# Shaping a nanobody against an archaeal ferredoxin

The target is a ferredoxin from Archaea, a member of a family of small iron–sulfur electron carriers.

Target sequence: MASISLGGKKVEVKDGSSIISACEELGIPFSCKDGVCGTCLIKVIKGEDNLSEPNDKEEAFGLSGKKERLACQCKIKKGEVEIESGY

Starting nanobody: QVQLVESGGGVVQPGRSLRLSCAASGSLSSVLFMGWYRQAPGKQRELVASIRMAGDKINYADSVKGRFTISRDNSKNTMYLQMNSLKPEDTAVYYCYALYDTSYDPKKKELYDYWGQGTQVTVSS

In silico complex, binder last:
Amino acid sequence: MASISLGGKKVEVKDGSSIISACEELGIPFSCKDGVCGTCLIKVIKGEDNLSEPNDKEEAFGLSGKKERLACQCKIKKGEVEIESGY
Amino acid sequence: QVQLVESGGGVVQPGRSLRLSCAASGSLSSVLFMGWYRQAPGKQRELVASIRMAGDKINYADSVKGRFTISRDNSKNTMYLQMNSLKPEDTAVYYCYALYDTSYDPKKKELYDYWGQGTQVTVSS
């Protein structure tokens, strides 16, 4: 089991799974869930290598590197990831 | 609740220019992210240009870089898209989008997004 945390709150996620539901529980807002609107922007504090590789939708949104992601486009491979809202 | 109203669309020949406006009923000082999207028939809506307000970070789609310029006038609560050197491929309905921070308490984020109704831009001989 992997986990996502924000502000001391931790939610467990099955390895290889989307992080949408966990991030919603942690208070990250979602709208389109399709990588277009940018509402789910997050900053990755720790464990960025435990998330799936950035994809073309994130690049088109103007993100580079692994520290800013669109949560709706991420899967957690394993381990622990700490995030905060991108806004 | 906020309303976004686009204007400035129309039919123009290739190589010409248009300027789109998006008038917001809410203050732009509460905006975290704003931008222009477009949707051509049979295609998914795509980001054209955007501003992330923290750090004033501007992003453009590769297909419009060097031709389009996003800007805003906070005193008029209005965002603009200057579209130069228009091509037939730019034909689409253009939508303005804004993500507002309506939070009373900074520890309790209340974010709402709003879409305009869209304005048609047609680039045709």

The site is mostly loops, offering the target's nonpolar P29 and V36, polar S31 and T39, C37, and terminal Y87. A helix adds F61, and a strand adds acidic E68. Numbering runs sequentially along each chain, without an antibody scheme.

At the start, the nanobody's CDR1 meets the rings of F61 and Y87, CDR2 reaches E68, and CDR3 covers P29, S31, C37, T39 and Y87. The binder's framework residues Y37 and L47 rest against V36 and F61, respectively.

All structures and effects on binding here are computed predictions, not measurements. Mutations always refer to the binder.

## T102→I

Q: What does a more hydrophobic side chain, T102→I, do in CDR3?

A: Predicted binding is essentially unchanged. Neither residue keeps contact with the target, and the starting design remains the current lead.

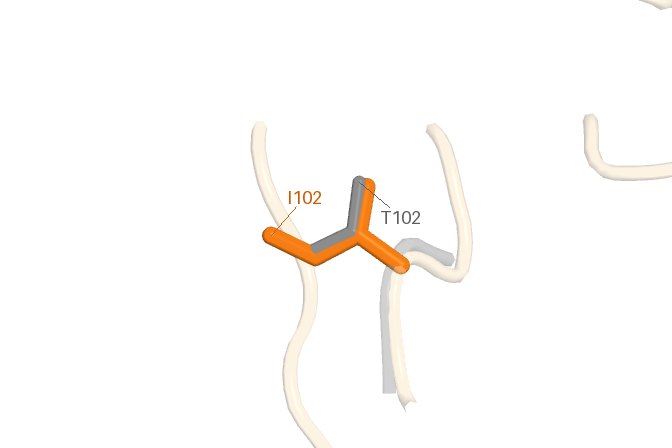
T102→I is shown with the old side chain gray and the new orange; target residues, blue in other close-ups, are too distant to draw. These views use one predicted model apiece and draw its polar contacts as dashes; the text counts only contacts that most of the models share.

## F33→K/K57→L/D113→R

Q: What happens when F33→K/K57→L/D113→R redistributes charge across the three CDRs?

A: Predicted binding is greatly reduced. In the current lead, F33 lies against the target's F61 and Y87, K57 grazes E68, and D113 hydrogen-bonds to S31. The variant cannot be placed reliably, so its contacts are unknown. A charge between aromatic rings is plausibly costly, but no mutation is tested alone.

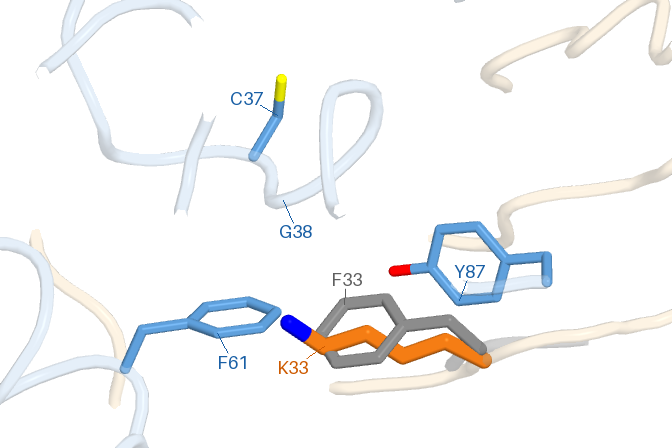
F33→K is overlaid on the earlier design's pose, beside target C37, G38, F61 and Y87.

## M34→L/K57→R/I58→L

Q: Do the conservative mutations M34→L/K57→R/I58→L, in CDR1 and CDR2, matter?

A: Predicted binding is improved, and this variant becomes the current lead. Where K57 only brushes the target's E68, R57 forms a salt bridge, perhaps because its broad guanidinium group meets the carboxylate more easily. Positions 34 and 58 make no lasting target contact before or after, so arginine is the likeliest contributor, though unproven.

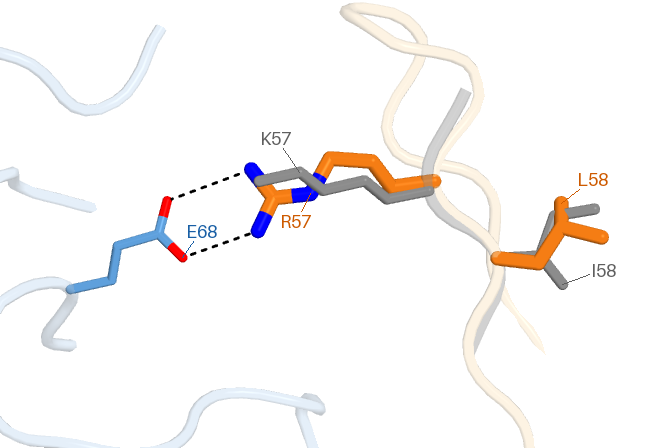
K57→R and I58→L appear with target E68.

## L99→I/Y104→S/K109→L

Q: How does CDR3 respond to L99→I/Y104→S/K109→L?

A: The set is predicted to improve binding and is carried forward. I99, like leucine, sits against the target's T39 and Y87. Position 109 trades a hydrogen bond to Y87's backbone for nonpolar contact with that residue, while 104 stays off the interface. Target T39 gains packing from binder D113 and loses a hydrogen bond from Y97. A snugger fit may be responsible, but the credit cannot be divided.

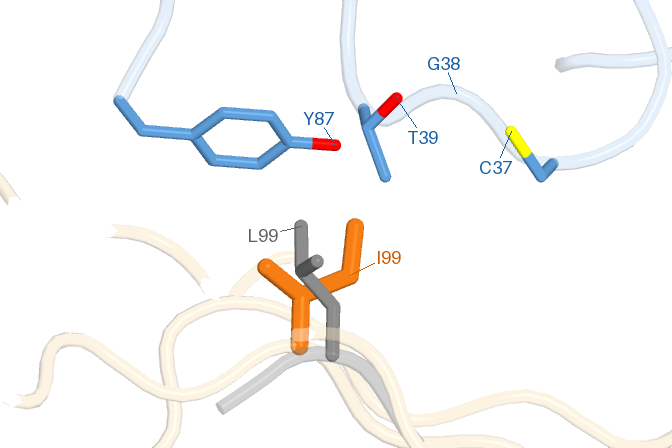
L99→I is shown among target C37, G38, T39 and Y87.

## R52→Q/R57→K/L109→N

Q: What follows from R52→Q/R57→K/L109→N?

A: Predicted binding drops sharply. The CDR2 arginines' salt bridges to target E68 give way to glancing contacts, and N109 lies against P29 instead of Y87. Binder N59 and Y97 also lose hydrogen bonds to the target backbone. Weaker charge pairing is one reasonable explanation.

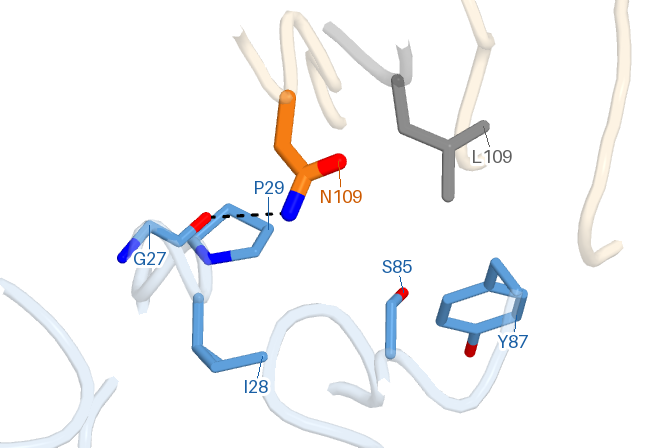
L109→N appears near target G27, I28, P29, S85 and Y87.

## K107→E

Q: Does reversing a CDR3 charge with K107→E register?

A: Predicted binding stays about level. Neither side chain engages the target steadily, and the current lead keeps its lysine.

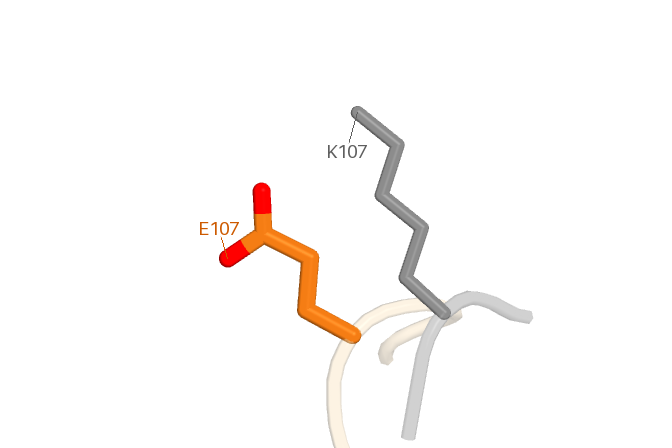
K107→E is shown with no target residue near enough to draw.

## R52→L/Y97→W/L109→I

Q: How do the hydrophobic replacements R52→L/Y97→W/L109→I fare?

A: They are predicted to impair binding severely. They replace the binder's R52, paired with target E68; Y97, which touches C37 and hydrogen-bonds to its backbone; and L109, which meets Y87. No dependable binding geometry emerges, so contacts cannot identify the cause.

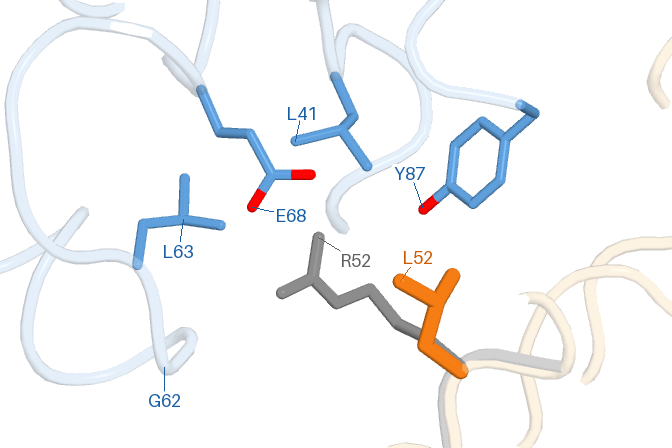
R52→L is overlaid on the earlier design's pose, with target L41, G62, L63, E68 and Y87.

## R57→K/Y97→W/L109→F

Q: What comes of R57→K/Y97→W/L109→F, which pairs a lysine with bulkier CDR3 residues?

A: Predicted binding is much reduced. W97 keeps tyrosine's contacts with target C37 and adds F61, while F109 still meets Y87. However, K57 lets go of E68, and binder I99 leaves Y87. These losses may outweigh the added packing, or tryptophan may fit poorly.

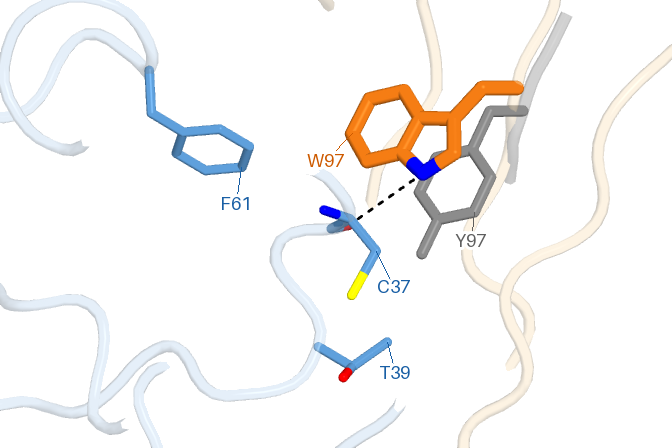
Y97→W is shown beside target C37, T39 and F61.

## L58→I/D101→N/S104→Y

Q: What if L58→I/D101→N/S104→Y restores two starting residues and removes a charge?

A: There is little change in predicted binding, and the current lead stands. None of these positions holds a target contact in either form, suggesting that L58 and S104 contribute little to the earlier gains.

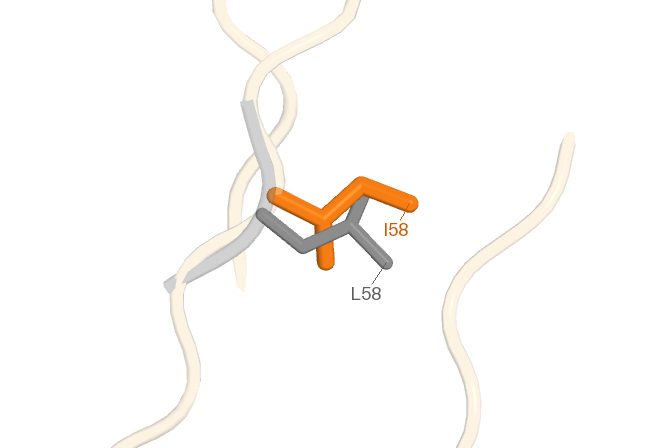
L58→I appears with no target residue in drawing range.

## L32→Q/I99→Y/L111→K

Q: How does the patch around target Y87 take the more polar L32→Q/I99→Y/L111→K?

A: A large loss of binding is predicted. Q32 and Y99 keep their predecessors' partners, but K111 abandons leucine's packing against target P29 and Y87, surfaces that probably favor a nonpolar neighbor. Binder Y97 also loses its hydrogen bond to C37, possibly through crowding by Y99.

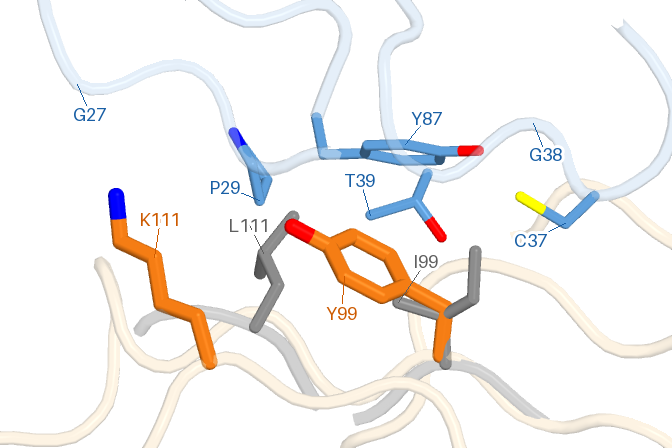
I99→Y and L111→K are shown with target G27, P29, C37, G38, T39 and Y87.

## L34→M/K107→S/L109→K

Q: Where does L34→M/K107→S/L109→K leave the design?

A: Predicted binding is about the same, so nothing is carried forward. Positions 34 and 107 remain off the interface. K109 packs against target Y87, as leucine does, and hydrogen-bonds to its backbone. Together, the tolerated reversions point indirectly to R57 and I99 as the sources of the earlier gains.

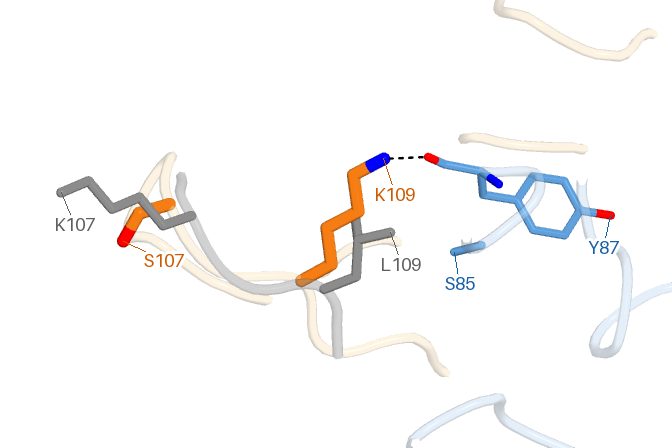
L109→K and K107→S appear with target S85 and Y87.

## F33→L/I99→L/L111→P

Q: What does changing nonpolar shapes through F33→L/I99→L/L111→P do?

A: It strongly impairs predicted binding. L33 and L99 keep the same target partners, but P111 holds P29 while losing Y87. Binder Y97 loses its hold on C37, and Y37 its hydrogen bond to V36, although Q44 gains one to target D34. Proline may distort CDR3, but either leucine could also contribute.

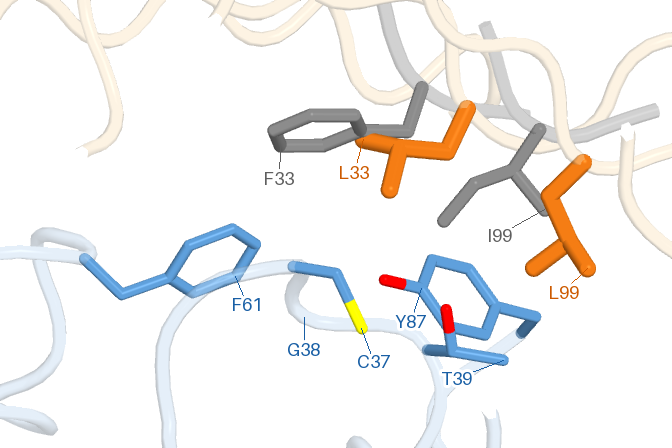
F33→L and I99→L are shown against target C37, G38, T39, F61 and Y87.

## F33→L/I99→L/Y112→E

Q: And if those leucines come with a glutamate, in F33→L/I99→L/Y112→E?

A: Predicted binding again falls steeply. L33 touches target F61 but no longer Y87, L99 retains T39 and Y87, and position 112 has no steady partner either way. Binder Y97 shifts its hydrogen bond from C37 to T39. The shared leucines now look suspect, perhaps because this aromatic patch prefers a ring at 33 and isoleucine's branching at 99.

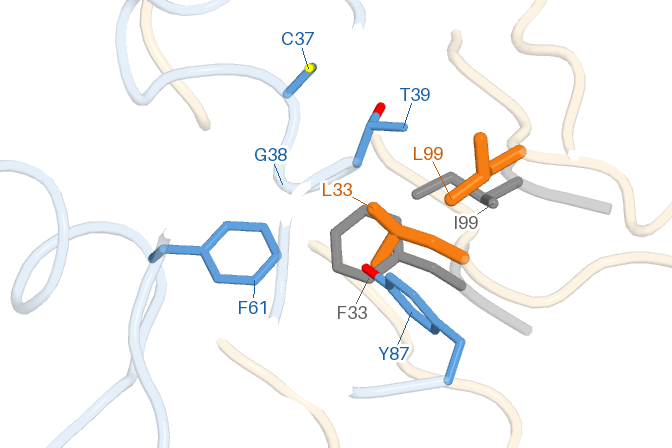
I99→L and F33→L appear among target C37, G38, T39, F61 and Y87.

## R52→Y/L109→N/L111→I

Q: What happens when R52→Y/L109→N/L111→I brings a ring into CDR2?

A: Predicted binding is roughly unchanged, and the current lead stays. Y52 gives up the salt bridge to target E68 but lies against L41 and Y87 and hydrogen-bonds to G86's backbone, which may compensate. N109 leaves Y87, while I111 preserves leucine's contacts. Binder Y97 loses its hydrogen bond to C37 here too, so that loss alone is unlikely to explain the earlier declines.

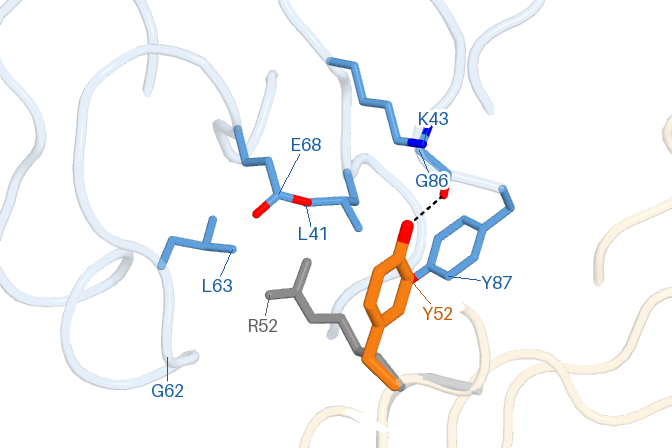
R52→Y is shown with target L41, K43, G62, L63, E68, G86 and Y87.

## Y112→E

Q: What does Y112→E do by itself?

A: Predicted binding is improved, making this variant the current lead. Neither residue at this CDR3 position contacts the target steadily, so the contacts do not explain the gain. The result does strengthen the case against the F33→L/I99→L pair, since a useful mutation can be hidden by its companions.

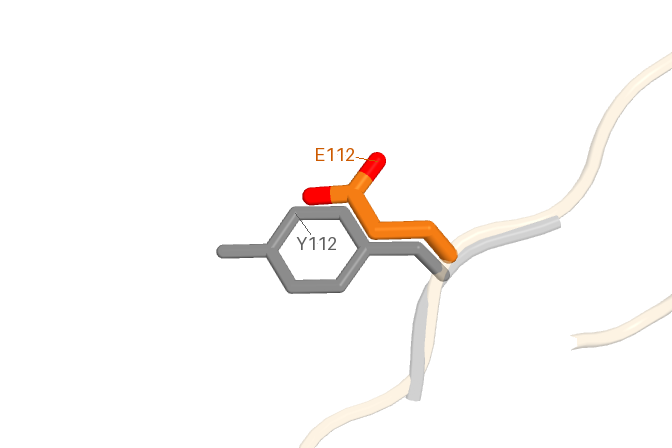
Y112→E appears with no target residue close enough to show.

## N59→F

Q: How does an aromatic ring compare with an amide in CDR2, in N59→F?

A: Predicted binding barely moves, and asparagine is retained. N59 hydrogen-bonds to the backbone of target A60 and touches G62, whereas F59 spreads over A60, F61 and G62. The packing apparently offsets the lost bond.

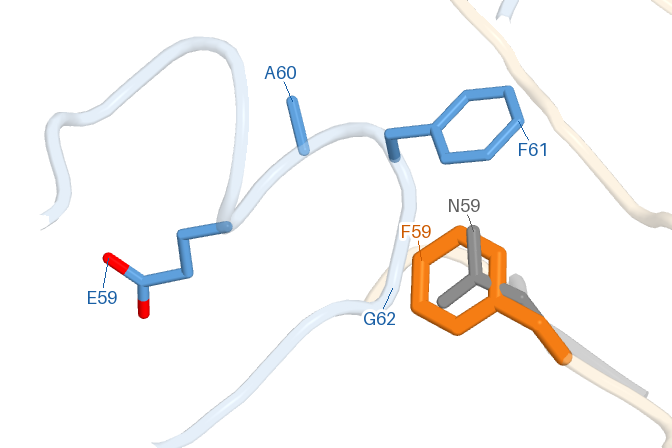
N59→F is shown beside target E59, A60, F61 and G62.

## The resulting design

The best design overall carries M34→L/K57→R/I58→L/L99→I/Y104→S/K109→L/Y112→E. Its predicted binding is greatly improved over the start, and its interface is modelled with confidence.

Final sequence: QVQLVESGGGVVQPGRSLRLSCAASGSLSSVLFLGWYRQAPGKQRELVASIRMAGDRLNYADSVKGRFTISRDNSKNTMYLQMNSLKPEDTAVYYCYAIYDTSSDPKKLELEDYWGQGTQVTVSS

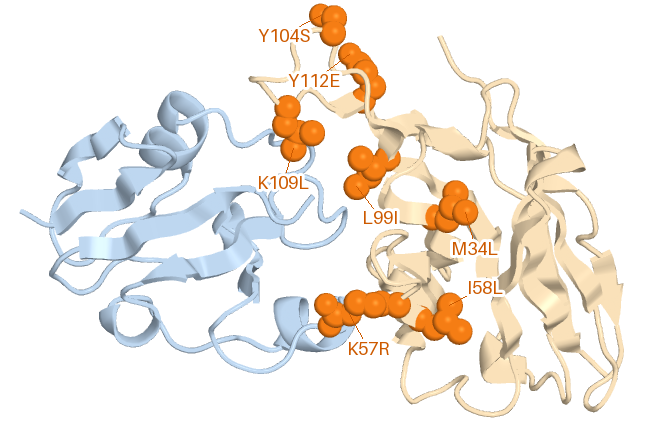
The final complex shows the target in pale blue, the binder in pale orange, and side chains changed from the start as orange spheres.

## What this target wants

The predictions favor nonpolar cover for the target's F61, Y87, T39 and P29, supplied by binder L32, aromatic F33, L47, branched I99, and leucine or isoleucine at 111. Opposite target E68 they favor arginine at 57, with arginine or possibly tyrosine at 52. Binder Y37, Y97 and D113 add hydrogen bonds to the target's loops, and glutamate is preferred to tyrosine at 112 for reasons unseen. Positions 59 and 109 accept varied chemistry, as do 102 and 107 off the interface.

The predictions disfavor variants that remove the ring at 33, replace both CDR2 arginines, put tryptophan at 97, or place lysine or proline at 111. Each of these cautions is inferred from mutations made in combination.